The target is ATP synthase F1 subunit epsilon from Chloroflexota.

Target sequence: MALRLEIIAAEKIIFEGEVESLVAPGIDGQLGILPKHATLITVLQAGELRYRTTGTGSDVQKLYINSGFLDVQADHVAALIEVTATE

Starting binder sequence: GEEDEEDEYAEKLKKFKRRILARMFNIYSFDELQEMMSYEELEKYIESLSVKELVEFFKKILKAQ

The predicted pose of the binder on its target:
């Protein structure tokens, strides 16, 4: 089972693909999203967005965000974020 | 490359904003907004916001609970 994840930033799509899991910095604490998660929409606070891609040699991707939204429905997850600039 | 992403990005962003708006109408705290503007007016307002502005707007709505 996998999640379909879309990560959308202010100017471009950051990621689109299947992942095994997603951990997001919710306002009430960290949110762990797996396949078959209940319907959810929430605001994300500053922190680290992490997701594990599927496939050979699955890998954990990390993205530091300033804020955002997370929308979970029917094995589909969309995140609308503001990316933290490090430069 | 990047210009091709612009059309797809705009479509996905618009769809996301509409989904968020629909959920806001199902979350309590809409009474004040519903008395001030119609669903269509709120939709246009939401569509005019940048990603940063939209997040700040939502944070205010949720905190007002």
């Amino acid at each position: 089972m996998a999640l379909r994840l879309e990560i959308i930033a202010a100017e471009k799509i950051i990621f689109e693909g299947e992942v095994e899991s997603l951990v997001a910095p919710g306002i009430d604490g960290q949110l762990g999203i797996l396949p078959k998660h209940a319907t959810l929409i929430t605001v994300l606070q500053a922190g680290e967005l992490r997701y594990r891609t599927t496939g050979t040699g699955s890998d954990v991707q990390k993205l530091y965000i300033n804020s955002g939204f997370l929308d979970v429905q029917a094995d589909h997850v969309a995140a609308l974020i503001e990316v933290t600039a490090t430069e | 490359g990047e210009e091709d992403e612009e059309d797809e990005y705009a479509e996905k962003l618009k769809k996301f904003k509409r989904r968020i708006l629909a959920r806001m109408f199902n979350i309590y705290s809409f009474d004040e907004l519903q008395e001030m503007m119609s669903y269509e007016e709120l939709e246009k307002y939401i569509e005019s916001l940048s990603v940063k502005e939209l997040v700040e707007f939502f944070k205010k709505i949720l905190k007002a609970q």

All structures and effects described here come from computation, and none has been measured experimentally.

## Mutant 1: K12F, K14R, V55A

Together, K12F, K14R and V55A are computed to be unfavorable. In the starting binder, our baseline, K12 on helix 1 forms salt bridges with target E6 and E16, while K14 makes no lasting contact. V55 on helix 4 rests against target S67, G68 and F69. The mutant cannot be placed reliably on the target, so the cause stays open.

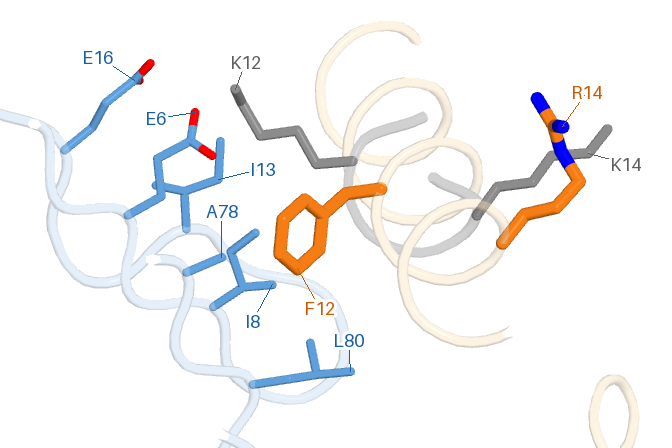
K12F and K14R near target E6, I13 and E16, with old side chains gray, new ones orange and target residues blue. The close-ups each come from a single predicted structure, whose polar contacts are dashed; the text goes by what most predictions agree on, which may be fewer bonds.

## Mutant 2: I20V, V51I, L54F

With I20V, V51I and L54F, predicted affinity holds about steady. The smaller V20 still touches target I41 and F69. On helix 4, I51 trades target E82 for A9 and I81, and F54 adds L80 to its contact with F69, while binder F58 loses target V43. Gains and losses may cancel, and the baseline stays.

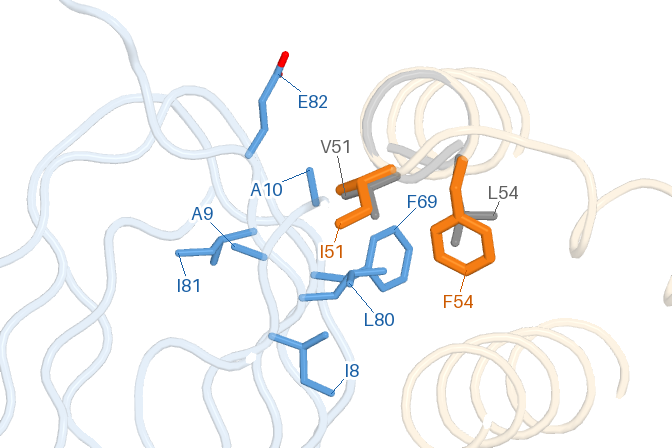
V51I and L54F beside target A9, A10, F69, L80 and I81.

## Mutant 3: K12P

K12P is computed to be roughly neutral. Proline cannot form lysine's salt bridges with target E6 and E16, and it tends to disrupt helices. Since the modelled binding position is uncertain, this is weak evidence that proline is tolerated. It is not kept.

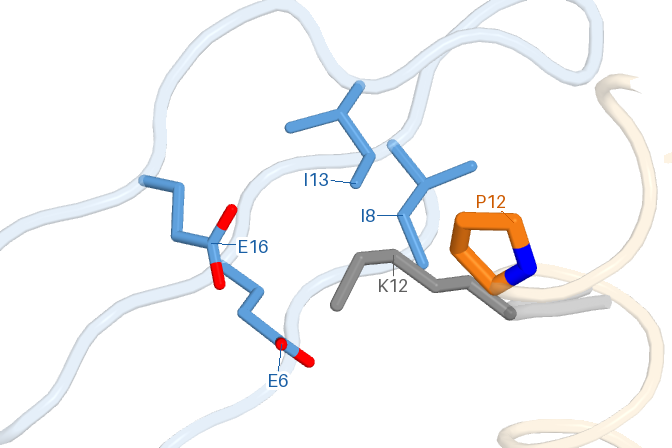
K12P near target E6, I8, I13 and E16.

## Mutant 4: K59H

Predicted affinity barely moves with K59H. On helix 4, lysine lies against target V43, which histidine only grazes. Small rearrangements elsewhere, including a salt bridge from binder R19 to target E6, may compensate. The baseline is unchanged.

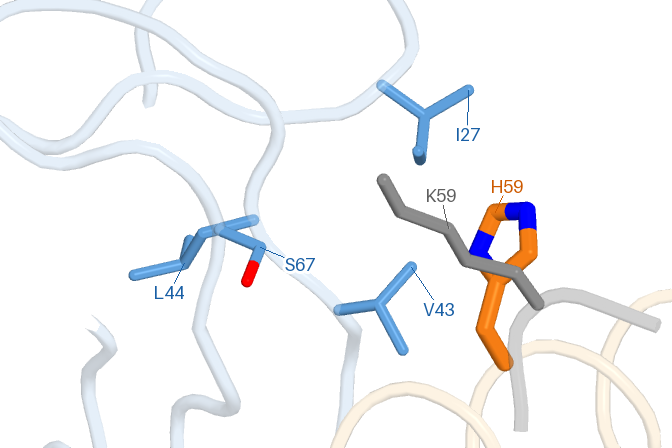
K59H near target I27, V43, L44 and S67.

## Mutant 5: I27Y

The I27Y mutant is expected to be a stronger binder. Isoleucine at this helix 1 position has no lasting contact, whereas tyrosine reaches target L40 and I41. Its long aromatic side chain probably covers hydrophobic strand surface that isoleucine leaves open. Along the same helix, binder L13 and F16 gain target A10 and I8, respectively. This mutant becomes the baseline.

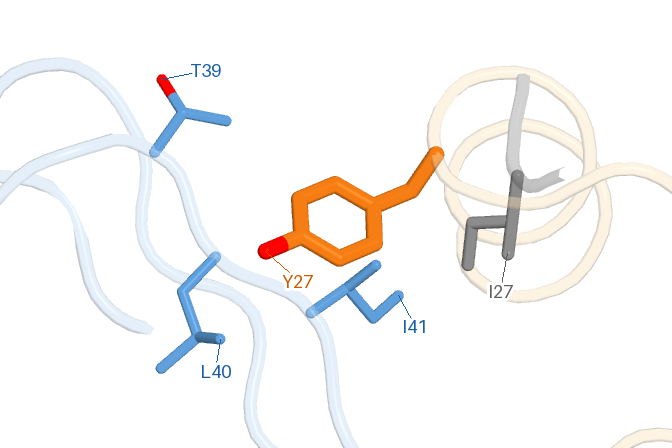
I27Y beside target T39, L40 and I41, with the old binder overlaid on the new pose.

## Mutant 6: I20V

On its own, I20V makes predicted affinity fall. Binder I20 spans target I41 and F69, but valine, one carbon smaller, keeps only F69. Binder Y27 also loses target L40, and binder Y28 loses a hydrogen bond to the backbone of target I41. The smaller residue seems to loosen packing around I41 in this baseline, although that contact survives in mutant 2. I20 stays.

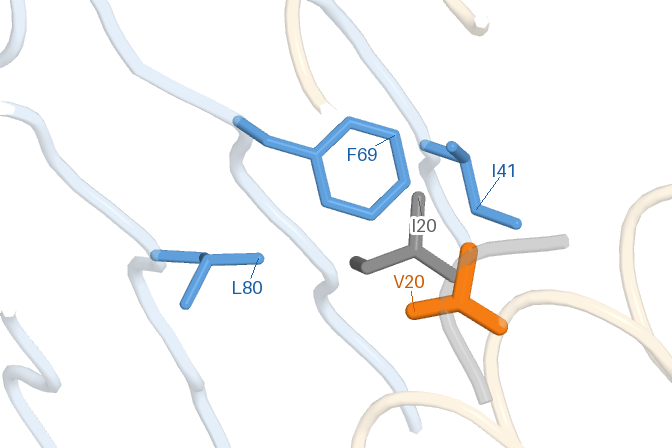
I20V with target I41, F69 and L80.

## Mutant 7: F16Q, L54F

The pair F16Q and L54F is computed to be highly unfavorable and is dropped. In the baseline, F16 on helix 1 contacts target I8 and A78, and binder L54 contacts target F69. Losing one hydrophobic ring and adding another could upset this packing, but no dependable binding arrangement emerges to test the idea.

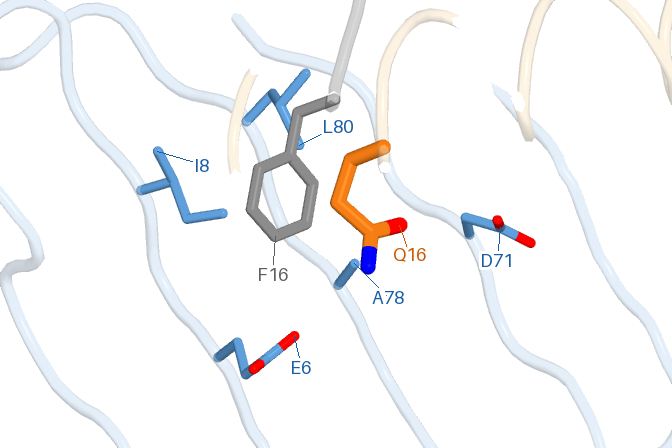
F16Q near target I8, D71, A78 and L80.

## Mutant 8: R19F, M24T, Y27R

Predicted affinity falls sharply with R19F, M24T and Y27R, all on helix 1. R19 pairs with target D71, M24 lies on target I41 and F69, and Y27 covers target L40 and I41. The mutations remove a complementary charge and put more polar groups at hydrophobic sites. Any could contribute, and the mutant's placement is too uncertain to tell. None is kept.

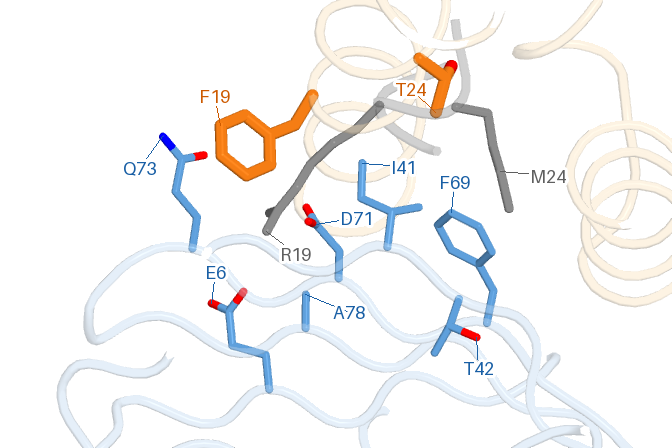
M24T and R19F near target I41, F69 and D71.

## Mutant 9: R23K, V55F

A mutant carrying R23K and V55F is expected to be a much weaker binder. R23 on helix 1 forms a salt bridge with target D71 and hydrogen bonds to Q73 and the V72 backbone. Lysine keeps the charge but lacks arginine's broad array of donors. Phenylalanine may also be too bulky where V55 meets target G68. Without a reliable model of the complex, both explanations are tentative. The baseline stands.

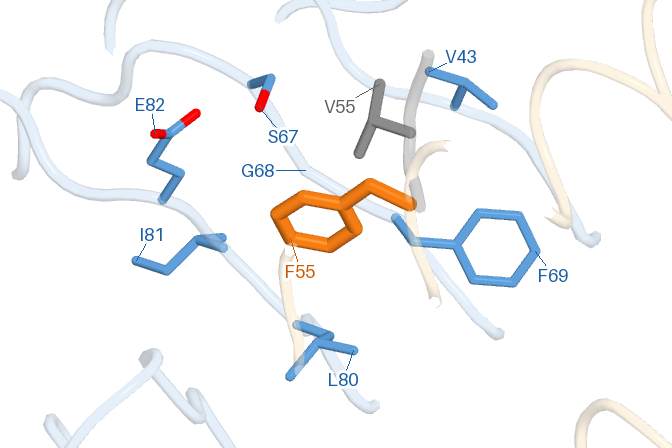
V55F near target S67, G68 and F69.

## Mutant 10: F16K, Y27I

Combining F16K with Y27I is computed to be unfavorable. Binder K16 keeps target I8 and forms salt bridges with target E6 and E16, but binder R19 loses its bridge to target D71. Binder I27 touches target I41 without reaching L40. The reversal of the helpful I27Y plausibly contributes, and the new charge pairs do not rescue the mutant, which is set aside.

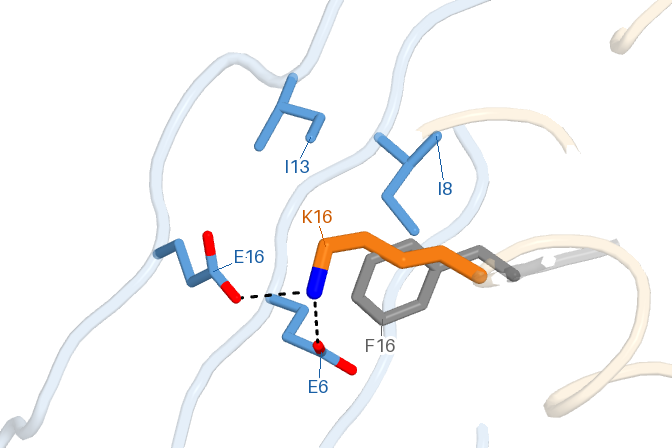
F16K near target E6, I8 and E16, with the old binder overlaid on the new pose.

## Mutant 11: K12F, F16Q, V51I

With K12F, F16Q and V51I, predicted affinity rises. In the baseline, binder K12 only leans on target I13, while F12 covers both I13 and I8, a hydrophobic pair suited to a ring. One helical turn away, Q16 keeps target I8 and exchanges A78 for L80. Binder I51 gains target A10 in place of E82.

F12 may supply the aromatic packing given up at position 16, which would help explain why F16Q fares differently in mutant 7. No mutation is isolated here, and all three enter the baseline.

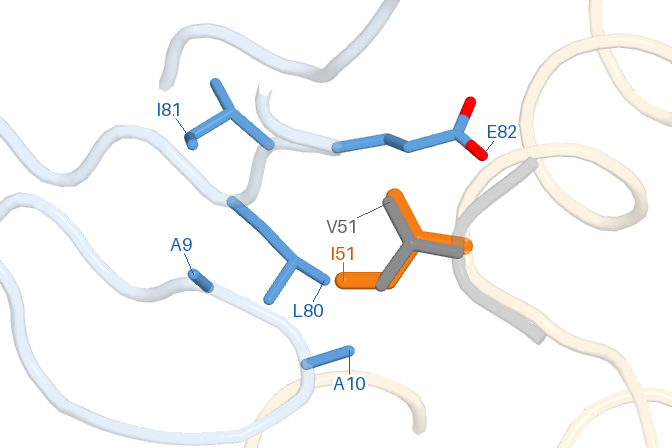
V51I beside target A9, A10, L80, I81 and E82.

## Mutant 12: L54E

L54E is computed to be strongly unfavorable. Binder L54 sits against target F69, but glutamate makes no lasting contact. The whole binder shifts, and its Y9 loses contacts with the target's A9 to E11 loop. Burying a carboxylate beside a hydrophobic ring is costly, which probably drives the rearrangement. The mutation is discarded.

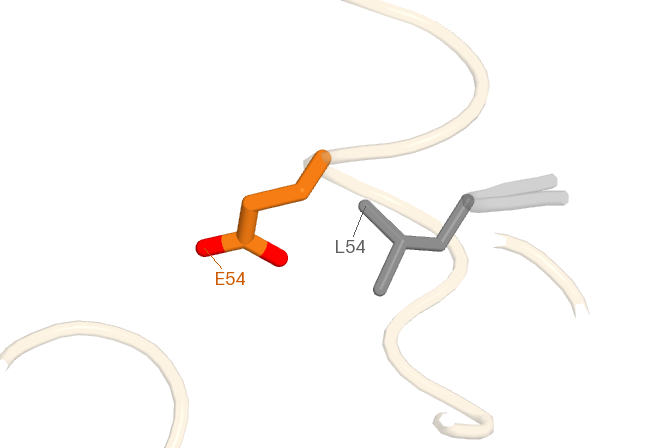
L54E, with the old binder overlaid on the new pose and no target residue near enough to draw.

## Mutant 13: L54F, V55A

The mutant with L54F and V55A is expected to be a stronger binder. F54 retains the contact with target F69, now between aromatic side chains. A55 gives up target S67 but stays on G68 and F69. Elsewhere, binder Y28 gains packing against target I41, and binder K59 leaves target V43.

A small residue may complement its enlarged neighbor. Both mutations appear separately in earlier neutral or unfavorable combinations, so context seems to matter. The pair joins the baseline.

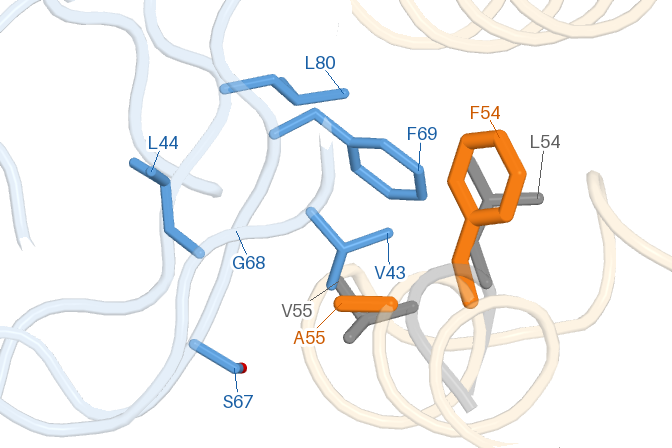
V55A and L54F near target S67, G68, F69 and L80.

## Mutant 14: I20V, F58M

Predicted affinity falls steeply with I20V and F58M. V20 again loses target I41, while M58 on helix 4 still touches target F69. Binder M24 slips off F69, and binder Y28 no longer packs against I41. Flexible methionine may support this hydrophobic cluster less well than a ring, but its effect is not isolated. The baseline stays.

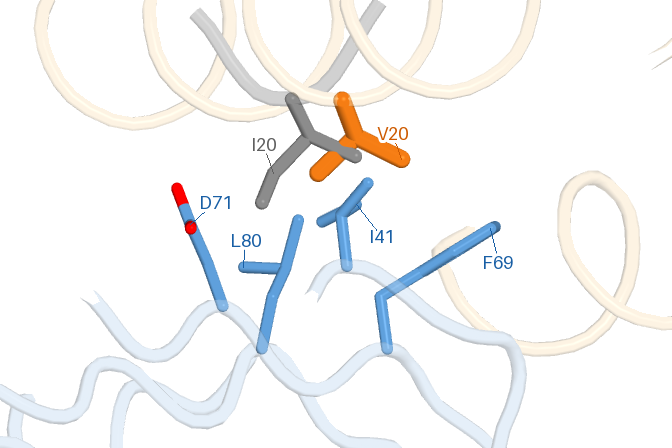
I20V near target I41, F69, D71 and L80.

## Mutant 15: I20V, F30L, K52S

The combination of I20V, F30L and K52S is computed to be unfavorable. V20 loses target I41, and binder position 30, in a loop, has no lasting target contact before or after. On helix 4, S52 replaces lysine's packing on target E82 with hydrogen bonds to E82 and S67. These apparently fail to offset the other changes, and the mutant is dropped.

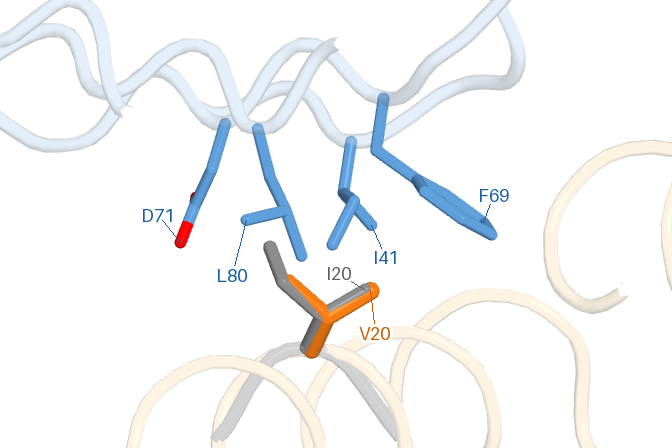
I20V among target I41, F69, D71 and L80.

## Mutant 16: I20V, F58M, K60G

With I20V, F58M and K60G, the design is expected to be a far weaker binder. V20 and M58 touch only target F69, as in mutant 14. Binder R19 loses its salt bridge to target D71, and binder Y27 and Y28 lose contacts at target L40 and I41. Position 60 does not engage the target, though glycine could destabilize helix 4. The baseline is retained.

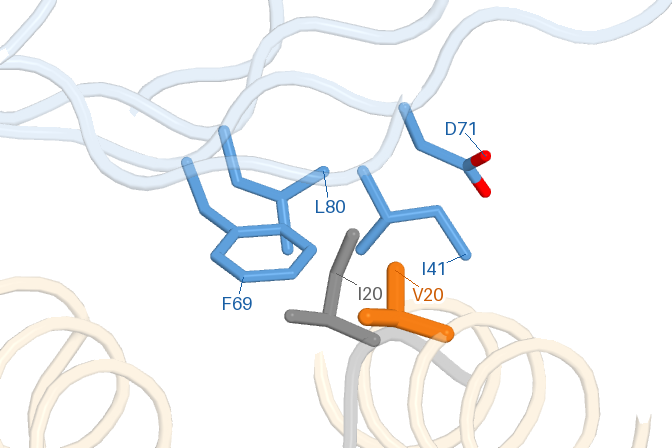
I20V and the surrounding target residues I41, F69, D71 and L80.

## Mutant 17: I20V, K52S

I20V with K52S leaves predicted affinity about level, and neither is adopted. V20 trades target I41 for L80, and S52 again hydrogen bonds to target S67 and E82, perhaps offsetting the lost packing. Mutant 15 differs only by F30L, which suggests that binder F30 matters indirectly, possibly by supporting the fold.

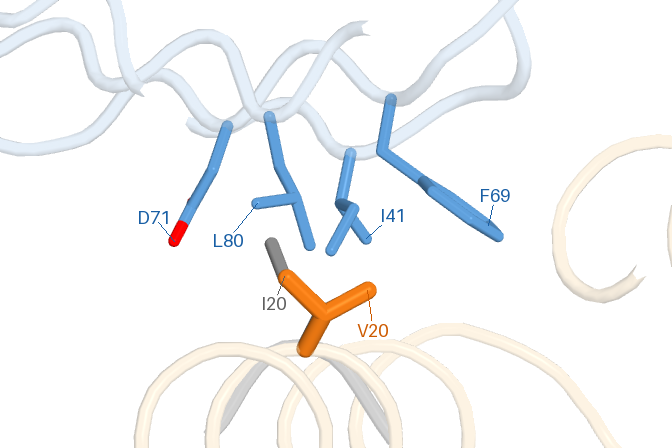
I20V shown with target I41, F69, D71 and L80.

## What the predictions favor

The best design is mutant 13, which carries K12F, F16Q, I27Y, V51I, L54F and V55A. Its interface is modelled with confidence, and it is expected to be a much stronger binder than the starting design.

Final binder sequence: GEEDEEDEYAEFLKKQKRRILARMFNYYSFDELQEMMSYEELEKYIESLSIKEFAEFFKKILKAQ

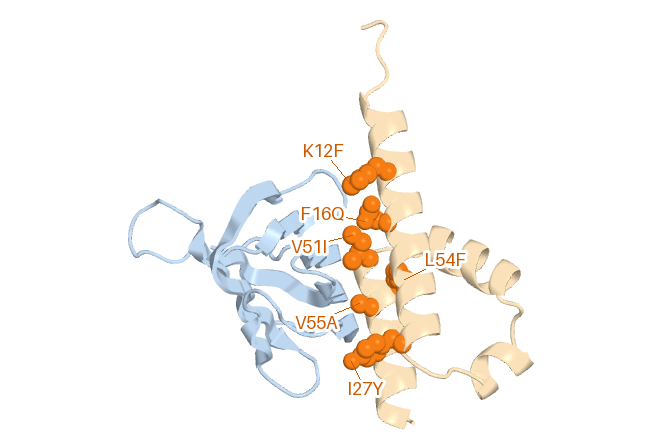
The final complex, with the target pale blue, the binder pale orange and side chains that differ from the start as orange spheres.

The predictions favor hydrophobic coverage of the target's strands, centered on I41 and F69. Binder I20 and M24 span both, F54 and F58 meet F69, and a small A55 fits over G68. Tyrosine at binder position 27, extending to target T39 and L40, is the only mutation shown to help on its own. Binder F12, with Q16 beside it, covers target I8 and I13, while binder I51 contacts target A9, A10, L80 and I81. These positions are supported only in combination.

Polar contacts complete the modelled interface. Binder R19 and R23 pair with target D71, and binder Y9 and Y28 hydrogen bond to the target backbone.

The clearest thing to avoid is a negative charge at binder position 54, against target F69. Shrinking binder I20 is at best neutral. More tentatively, the predictions favor keeping binder R19, R23, M24, F30 and F58 and avoiding bulk at position 55. New salt bridges or hydrogen bonds bring no net predicted gain in the mutants that form them while giving up hydrophobic packing.